# A nanobody against a Clostridium acyl carrier protein

Target, acyl carrier protein from an unclassified Clostridium: MLKEKDKFIAIVASVGNIDEIDKIKDDASLFEDLHFDSLAVVELLSTIEQEFAVDFTVLPDFLERFESVGKIWEGIQILSQ

Starting nanobody, numbered sequentially along the chain: QVQLVESGGGLVQAGGSLRLSCAASRSNSHIFDVGWYRQAPGKQRELVADIRLFGPPNYADSVKGRFTIARDNAKNTAYLQMNSLKPEDTAVYYCNADVLYGVLQDLWGQGTQVTVSS

Computed backbone of the complex, before any changes:
Amino acid sequence: MLKEKDKFIAIVASVGNIDEIDKIKDDASLFEDLHFDSLAVVELLSTIEQEFAVDFTVLPDFLERFESVGKIWEGIQILSQ
Amino acid sequence: QVQLVESGGGLVQAGGSLRLSCAASRSNSHIFDVGWYRQAPGKQRELVADIRLFGPPNYADSVKGRFTIARDNAKNTAYLQMNSLKPEDTAVYYCNADVLYGVLQDLWGQGTQVTVSS
């Protein structure tokens, strides 16, 4: 749902200290575009697992999904069904 | 209780090659940022190469063009391919990584000896 994606985007903005939500596009790289470090990735993982009530680590190749915003969101959608 | 385990060291002639491996010991652990360091007798430990979870690798000037760091996240393993080895590359090589196993932990391997004979 679009409302749930807005919640996810707000979490990304909060963890990444991002003032301009428009920068958080599906193809945005967490490391290169949004300047996440490894601790921020772990914080994001913990926060989305709590807020969406999912265990993200059960996904095959879950680490690769942290390459971009859209890959993470797709993972949340898969696990939320 | 997760450990980093290096392997692949040994004795090699100058100009030769070795491939070092660094594996996390638990299948439900995940290597994030990882790097290779080396320490020769009487010298301080120095960074050789590192690579973040995503992004380009970084290399010490003394090894650029000769060494390649790589990662295989499915095997929970990092590699250091060392080509065109020189006697001055002789050292104990250490893997250092941030490993997620419950929490994110900064871990060091035990070290593996690389000896390059002239």
């Amino acid at each position: 749902m679009l409302k749930e994606k807005d919640k996810f985007i707000a979490i990304v903005a909060s963890v990444g200290n991002i003032d301009e939500i428009d920068k958080i596009k599906d193809d945005a790289s967490l490391f290169e575009d949004l300047h996440f470090d490894s601790l921020a990735v772990v914080e994001l993982l913990s926060t989305i697992e709590q807020e969406f009530a999912v265990d993200f680590t059960v996904l095959p190749d879950f680490l690769e999904r942290f390459e971009s915003v859209g890959k993470i969101w797709e993972g949340i959608q898969i696990l939320s069904q | 209780q997760v450990q980093l385990v290096e392997s692949g060291g040994g004795l090699v002639q100058a100009g030769g090659s070795l491939r070092l491996s660094c594996a996390a010991s638990r299948s439900n652990s995940h290597i994030f940022d990882v790097g290779w360091y080396r320490q020769a007798p009487g010298k301080q430990r120095e960074l050789v190469a590192d690579i973040r979870l995503f992004g380009p690798p970084n290399y010490a000037d003394s090894v650029k063009g000769r060494f390649t760091i790589a990662r295989d996240n499915a095997k929970n393993t990092a590699y250091l391919q060392m080509n065109s080895l020189k006697p001055e590359d002789t050292a104990v090589y250490y893997c250092n990584a941030d490993v997620l196993y419950g929490v994110l932990q900064d871990l060091w391997g035990q070290g593996t000896q690389v000896t390059v004979s002239s």

All structures and binding effects described here were predicted by computation, not measured.

## Round 1: F54->G and L100->Y

Binder F54, in CDR2, lay against target F31, E64, F66 and E67, while L100, in CDR3, grazed target L45. Against the starting sequence, the variant's predicted binding was judged better, and it became the working design.

G54 only brushed target F31, but Y100 rested on target V42, L45 and T57. Binder L53 gained target V41, and binder L104 lost target L39. Tyrosine probably covered this largely nonpolar patch better, and glycine may have let CDR2 settle, although neither change was tested alone.

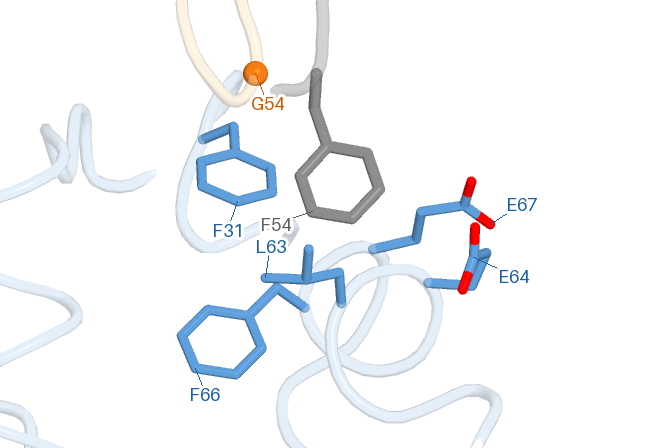
F54->G, with the old side chain gray, the new residue orange, and target F31, L63, E64, F66 and E67 blue. Here and below, any dashes link polar atoms that lie close in one sampled model; the text goes by what most predictions agree on, which may be fewer bonds.

## Round 2: H30->F and F32->L

In the binder's CDR1, H30 touched target T57 and F62, and F32 touched target S38, V41, F62 and L63. Engineered into the working design, the changes were predicted to loosen binding greatly.

No reliable binding geometry emerged. Leucine may have been too small to replace the ring at 32.

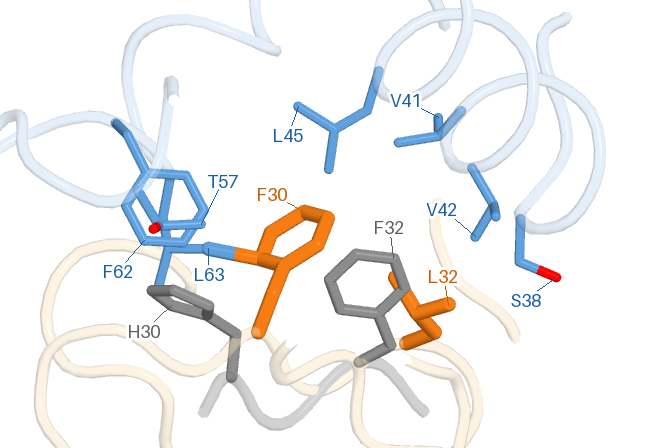
H30->F and F32->L near target S38, V41, T57, F62 and L63.

## Round 3: F32->L and V34->A

Binder F32 bridged target S38, V41, F62 and L63, whereas its CDR1 neighbor V34 made no steady contact. The computed verdict was a loss.

L32 kept target S38 and L63 but lost V41 and F62, and A34 made no lasting contact. Leucine apparently filled only part of the ring's space, though alanine could also have weakened the binder's core.

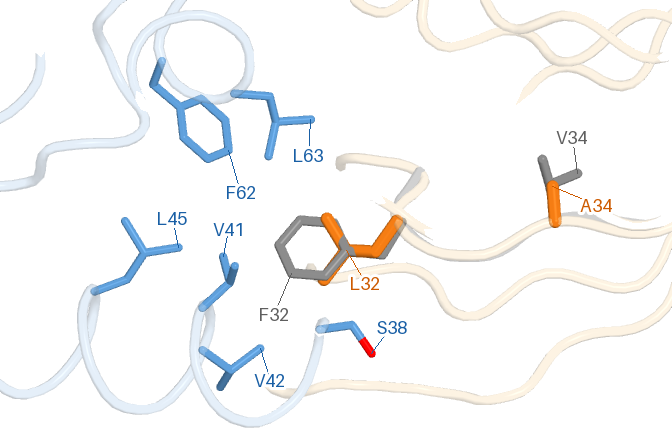
F32->L and V34->A with target S38, V41, F62 and L63.

## Round 4: F32->V and L53->I

Binder F32 and L53, in CDR2, shared target V41 and L63, and L53 also touched target F31. The variant's predicted binding was judged far worse.

It could not be placed with confidence. Both replacements branch close to the backbone, which may have limited their reach.

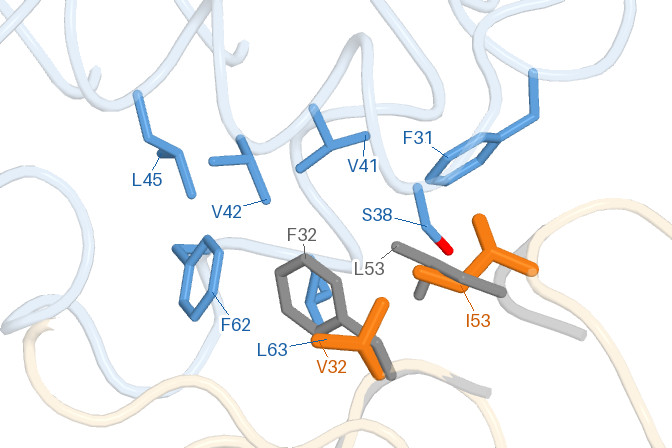
F32->V and L53->I, overlaid on the earlier pose, with target F31, V41 and L63.

## Round 5: G54->W and Y100->L

Binder G54 grazed target F31, and Y100 covered target V42, L45 and T57. In the working design, these changes sharply loosened modelled binding.

W54 lay against target F31 and F66, while L100 only skimmed target V42 and L45. The new aromatic contacts seemingly could not offset the loss of tyrosine, or were themselves a poor fit.

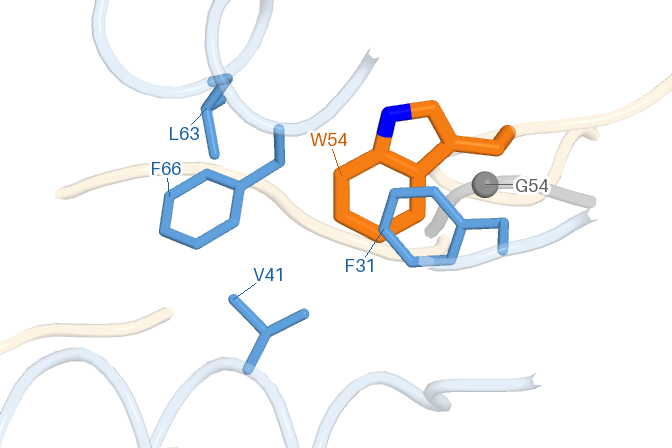
G54->W beside target F31, V41, L63 and F66.

## Round 6: F32->L and L53->A

Binder F32 and L53 together covered the target from F31 across V41 to F62. The predicted verdict was a large loss.

No dependable complex was found. Shrinking both side chains probably left this hydrophobic surface poorly covered.

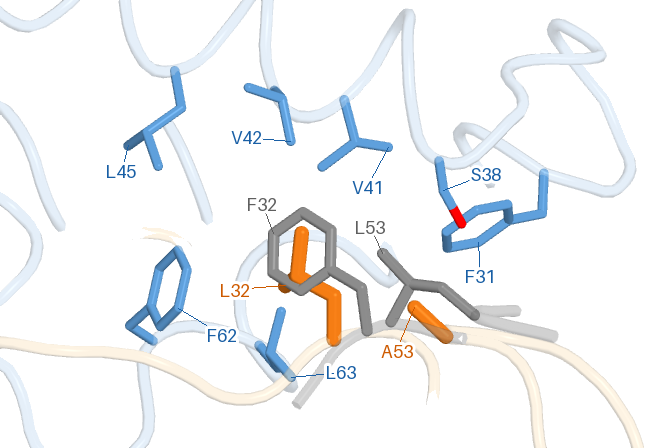
F32->L and L53->A with target F31, V41, F62 and L63.

## Round 7: H30->Y and G54->F

Binder H30 met target T57 and F62, and G54 brushed target F31. Computed binding was judged much worse than the working design's.

The binder's placement was uncertain, so contacts could not show whether the tyrosine or the restored phenylalanine was responsible.

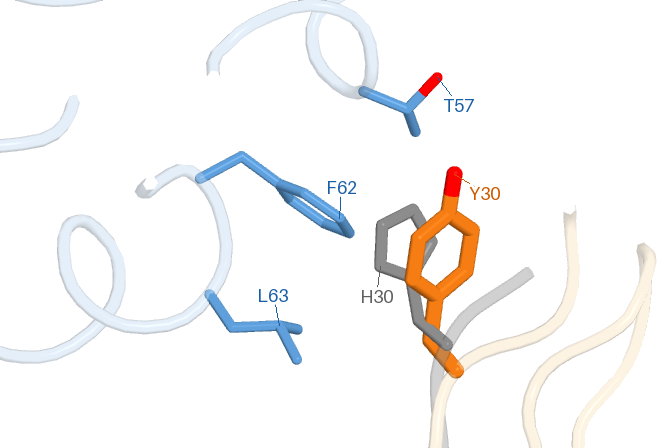
H30->Y beside target T57, F62 and L63.

## Round 8: G54->S and Y100->D

Binder G54 scarcely reached target F31, while Y100 rested on target V42, L45 and T57. The changes were predicted to weaken binding severely.

No convincing arrangement emerged. Aspartate is short and costly to bury, so it probably suited the valine and leucine poorly.

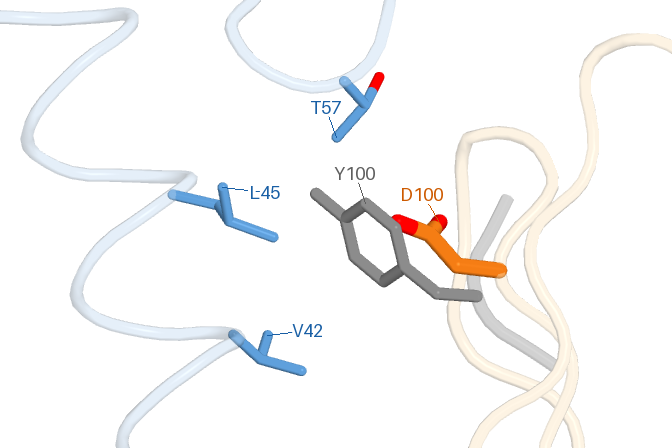
Y100->D, overlaid on the earlier pose, with target V42, L45 and T57.

## Round 9: D33->T and L53->W

Binder D33, in CDR1, hydrogen-bonded to target S38, and L53 touched target F31, V41 and L63. The computed verdict was a heavy loss.

The binding mode was unresolved. Threonine may have failed to keep the hydrogen bond, or tryptophan may have crowded the interface.

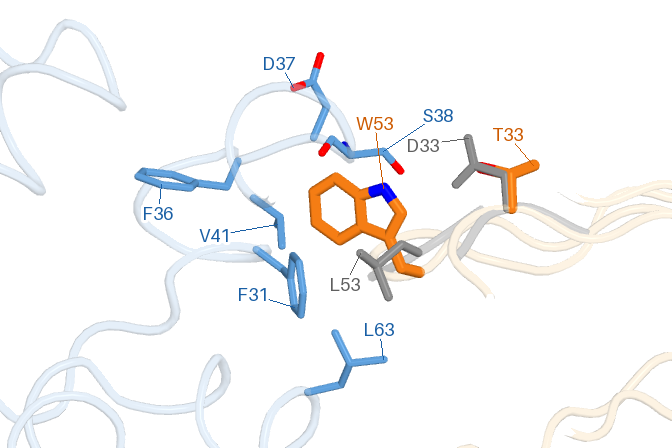
D33->T and L53->W, overlaid on the earlier pose, with target F31, S38 and V41.

## Round 10: F32->L and G54->F

Binder F32 contacted target S38, V41, F62 and L63, and G54 grazed target F31. Predicted binding was judged far worse.

The variant had no trustworthy placement. A ring at 54 apparently could not substitute for one at 32.

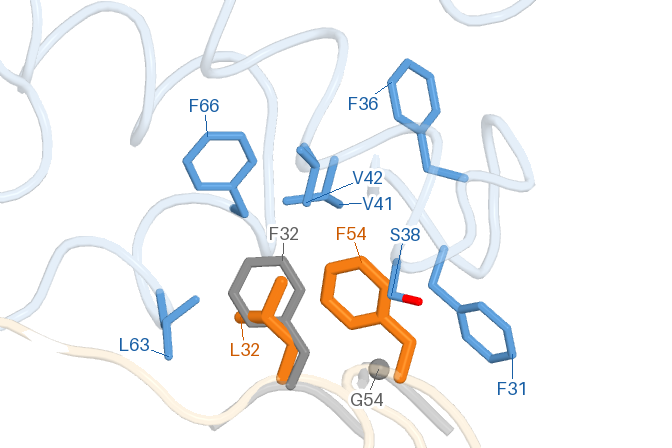
F32->L and G54->F with target F31, V41, L63 and F66.

## Round 11: L53->M and Y100->V

Binder L53 touched target F31, V41 and L63, and Y100 touched target V42, L45 and T57. Built into the working design, the pair greatly loosened modelled binding.

Contacts could not be assigned reliably. Both replacements were nonpolar, suggesting that shape and reach mattered as well as hydrophobicity.

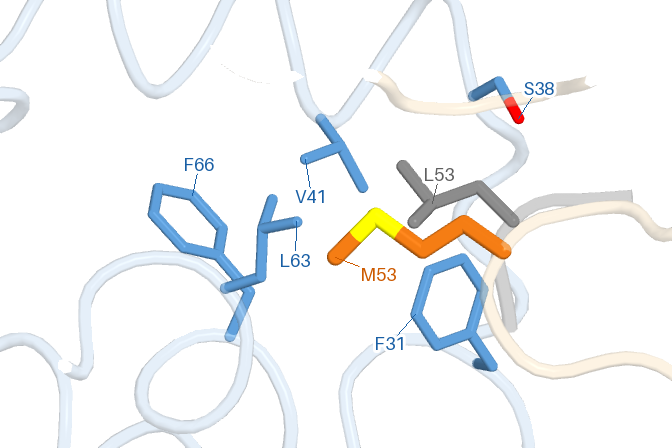
L53->M near target F31, V41, L63 and F66.

## Round 12: F32->H and L53->Q

Binder F32 and L53 both leaned on target V41 and L63. The predicted verdict was a large loss.

No clear pose emerged. These polar replacements would probably have had to shed water against side chains offering no hydrogen bonds in return.

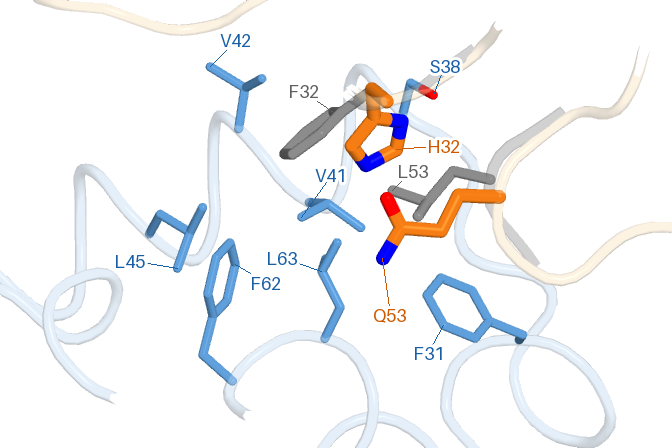
F32->H and L53->Q, overlaid on the earlier pose, with target F31, V41, F62 and L63.

## Round 13: N28->D and F32->L

Binder N28, in CDR1, had no steady contact, while F32 met target S38, V41, F62 and L63. Computed binding was judged much worse.

The complex was poorly defined. Removing the ring probably contributed, but contacts did not explain why the loss exceeded that of round 3.

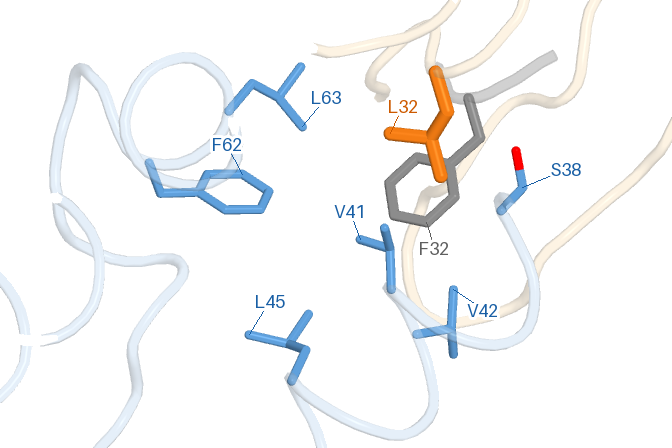
F32->L near target S38, V41, F62 and L63.

## Round 14: H30->Y and Y100->D

Binder H30 touched target T57 and F62, and Y100 touched target V42, L45 and T57. The changes were predicted to loosen binding sharply.

No reliable geometry resulted. Aspartate may have sacrificed nonpolar packing and been repelled by nearby target E49 and D55, while the effect of Y30 could not be separated.

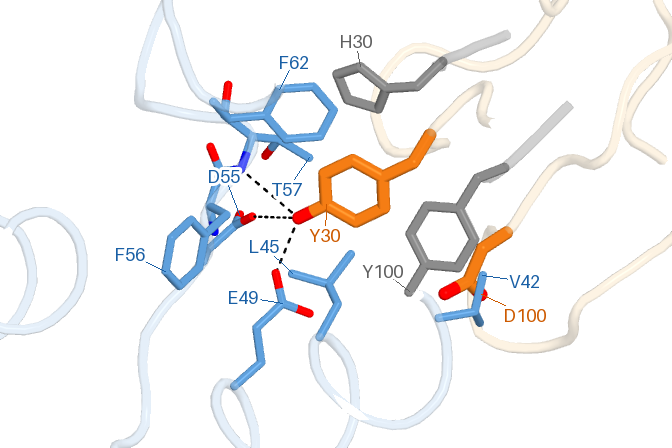
H30->Y and Y100->D with target L45, E49, D55, T57 and F62.

## Round 15: F32->I and L53->M

Besides sharing target V41 and L63, binder F32 reached target S38 and F62, and binder L53 reached target F31. The computed verdict was a steep loss.

Placement was again uncertain. Isoleucine probably could not reproduce the ring's broad, flat face, and methionine's flexibility may have added a cost.

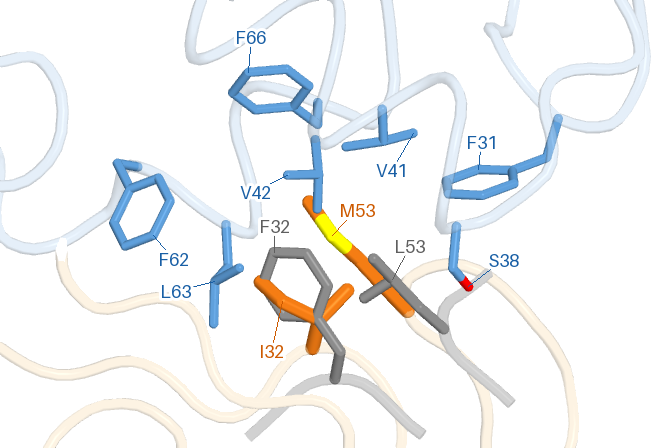
F32->I and L53->M with target F31, V41, F62 and L63.

## Round 16: H30->F and Q105->L

Binder H30 rested on target T57 and F62, whereas Q105, in CDR3, made no steady contact. The variant's predicted binding was judged far better, and it became the working design.

F30 kept both contacts and added target L63. Binder Y100 gained target F62, although binder L53 lost target L63 and framework N73 lost its hydrogen bond to target E64. Phenylalanine probably suited this nonpolar patch better than histidine, with F32 present beside it as it had not been in round 2. L105 made no steady contact, but an indirect contribution could not be excluded.

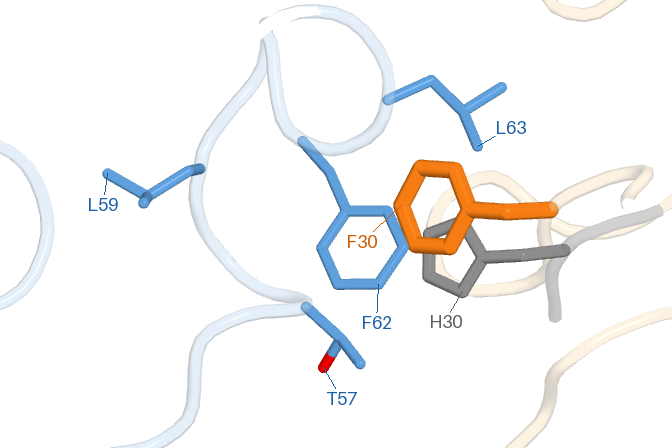
H30->F beside target T57, L59, F62 and L63.

## Round 17: R52->K and G54->F

Binder R52, in CDR2, had no lasting contact, and G54 brushed target F31. Engineered into the new working design, the changes greatly loosened predicted binding.

K52 likewise made no steady contact, F54 lay against target F31 and V41, and Y100 gained a hydrogen bond to target E49. However, binder L53 lost target F31, and binder F32 lost target S38. The added ring may have displaced its neighbors from better contacts.

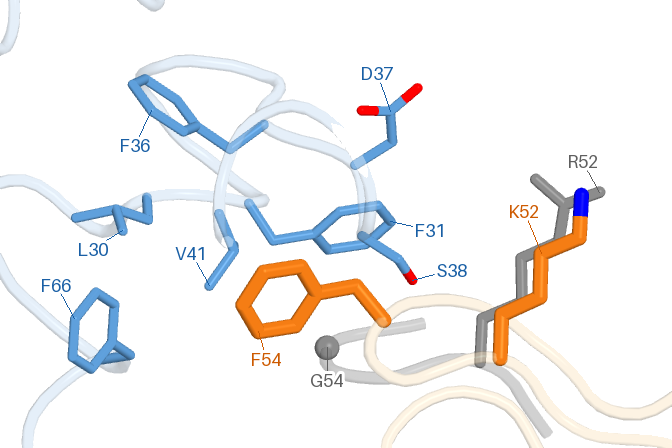
R52->K and G54->F with target F31, S38, V41 and F66.

## Round 18: F32->I and L53->F

Binder F32 now touched target S38, V41, V42, F62 and L63, and L53 touched target F31 and V41. The computed verdict was a large loss.

No dependable pose was found. Moving the ring from 32 to 53 may have underfilled one site and crowded the other.

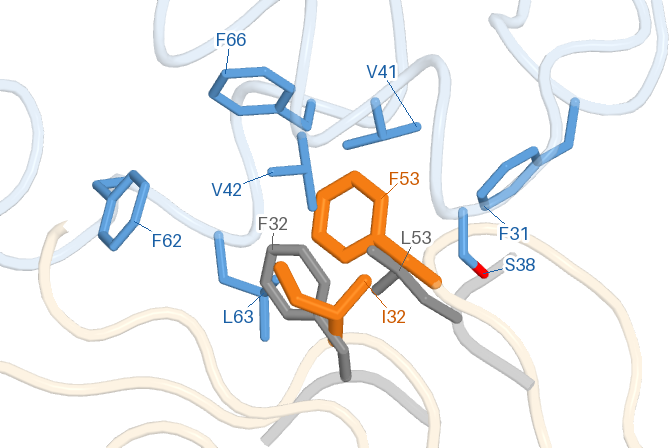
F32->I and L53->F with target F31, V41, F62 and L63.

## The final design

The best design came from round 16. It carried H30->F, F54->G, L100->Y and Q105->L and was predicted to bind far better than the start, with moderate confidence in its interface.

Final sequence: QVQLVESGGGLVQAGGSLRLSCAASRSNSFIFDVGWYRQAPGKQRELVADIRLGGPPNYADSVKGRFTIARDNAKNTAYLQMNSLKPEDTAVYYCNADVYYGVLLDLWGQGTQVTVSS

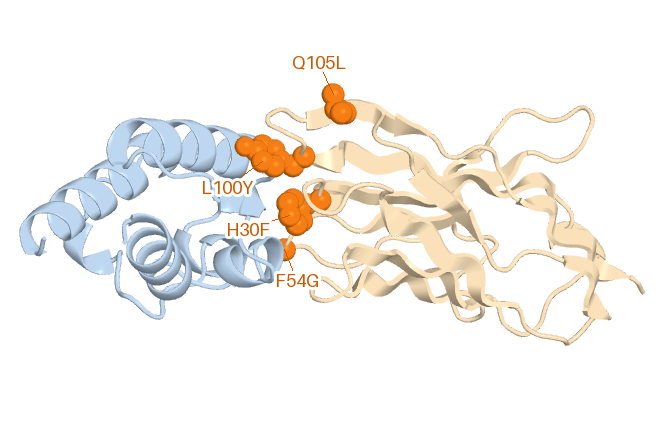
The final complex, with the target pale blue, the binder pale orange and side chains differing from the start as orange spheres.

## What this target wants from a binder

The predictions favored aromatic binder residues converging on target F62. F32 also covered target S38, V41, V42 and L63, F30 reached target T57 and L63, and Y100 lay across target V42, L45 and T57. Alongside them, the favored design kept a medium-sized nonpolar L53 against target F31 and V41, and a hydrogen-bonding D33 at target S38. Binder L104 added contact with target V42, and framework N73 and N76 with target L63.

The predictions disfavored smaller or polar residues at binder position 32, aliphatic or acidic residues at 100, and bulky rings in place of glycine at 54. Every variant replacing L53 or placing tyrosine at 30 also fared worse. Because all changes came in pairs, these preferences remained inferences, with the most consistent evidence supporting phenylalanine at 32.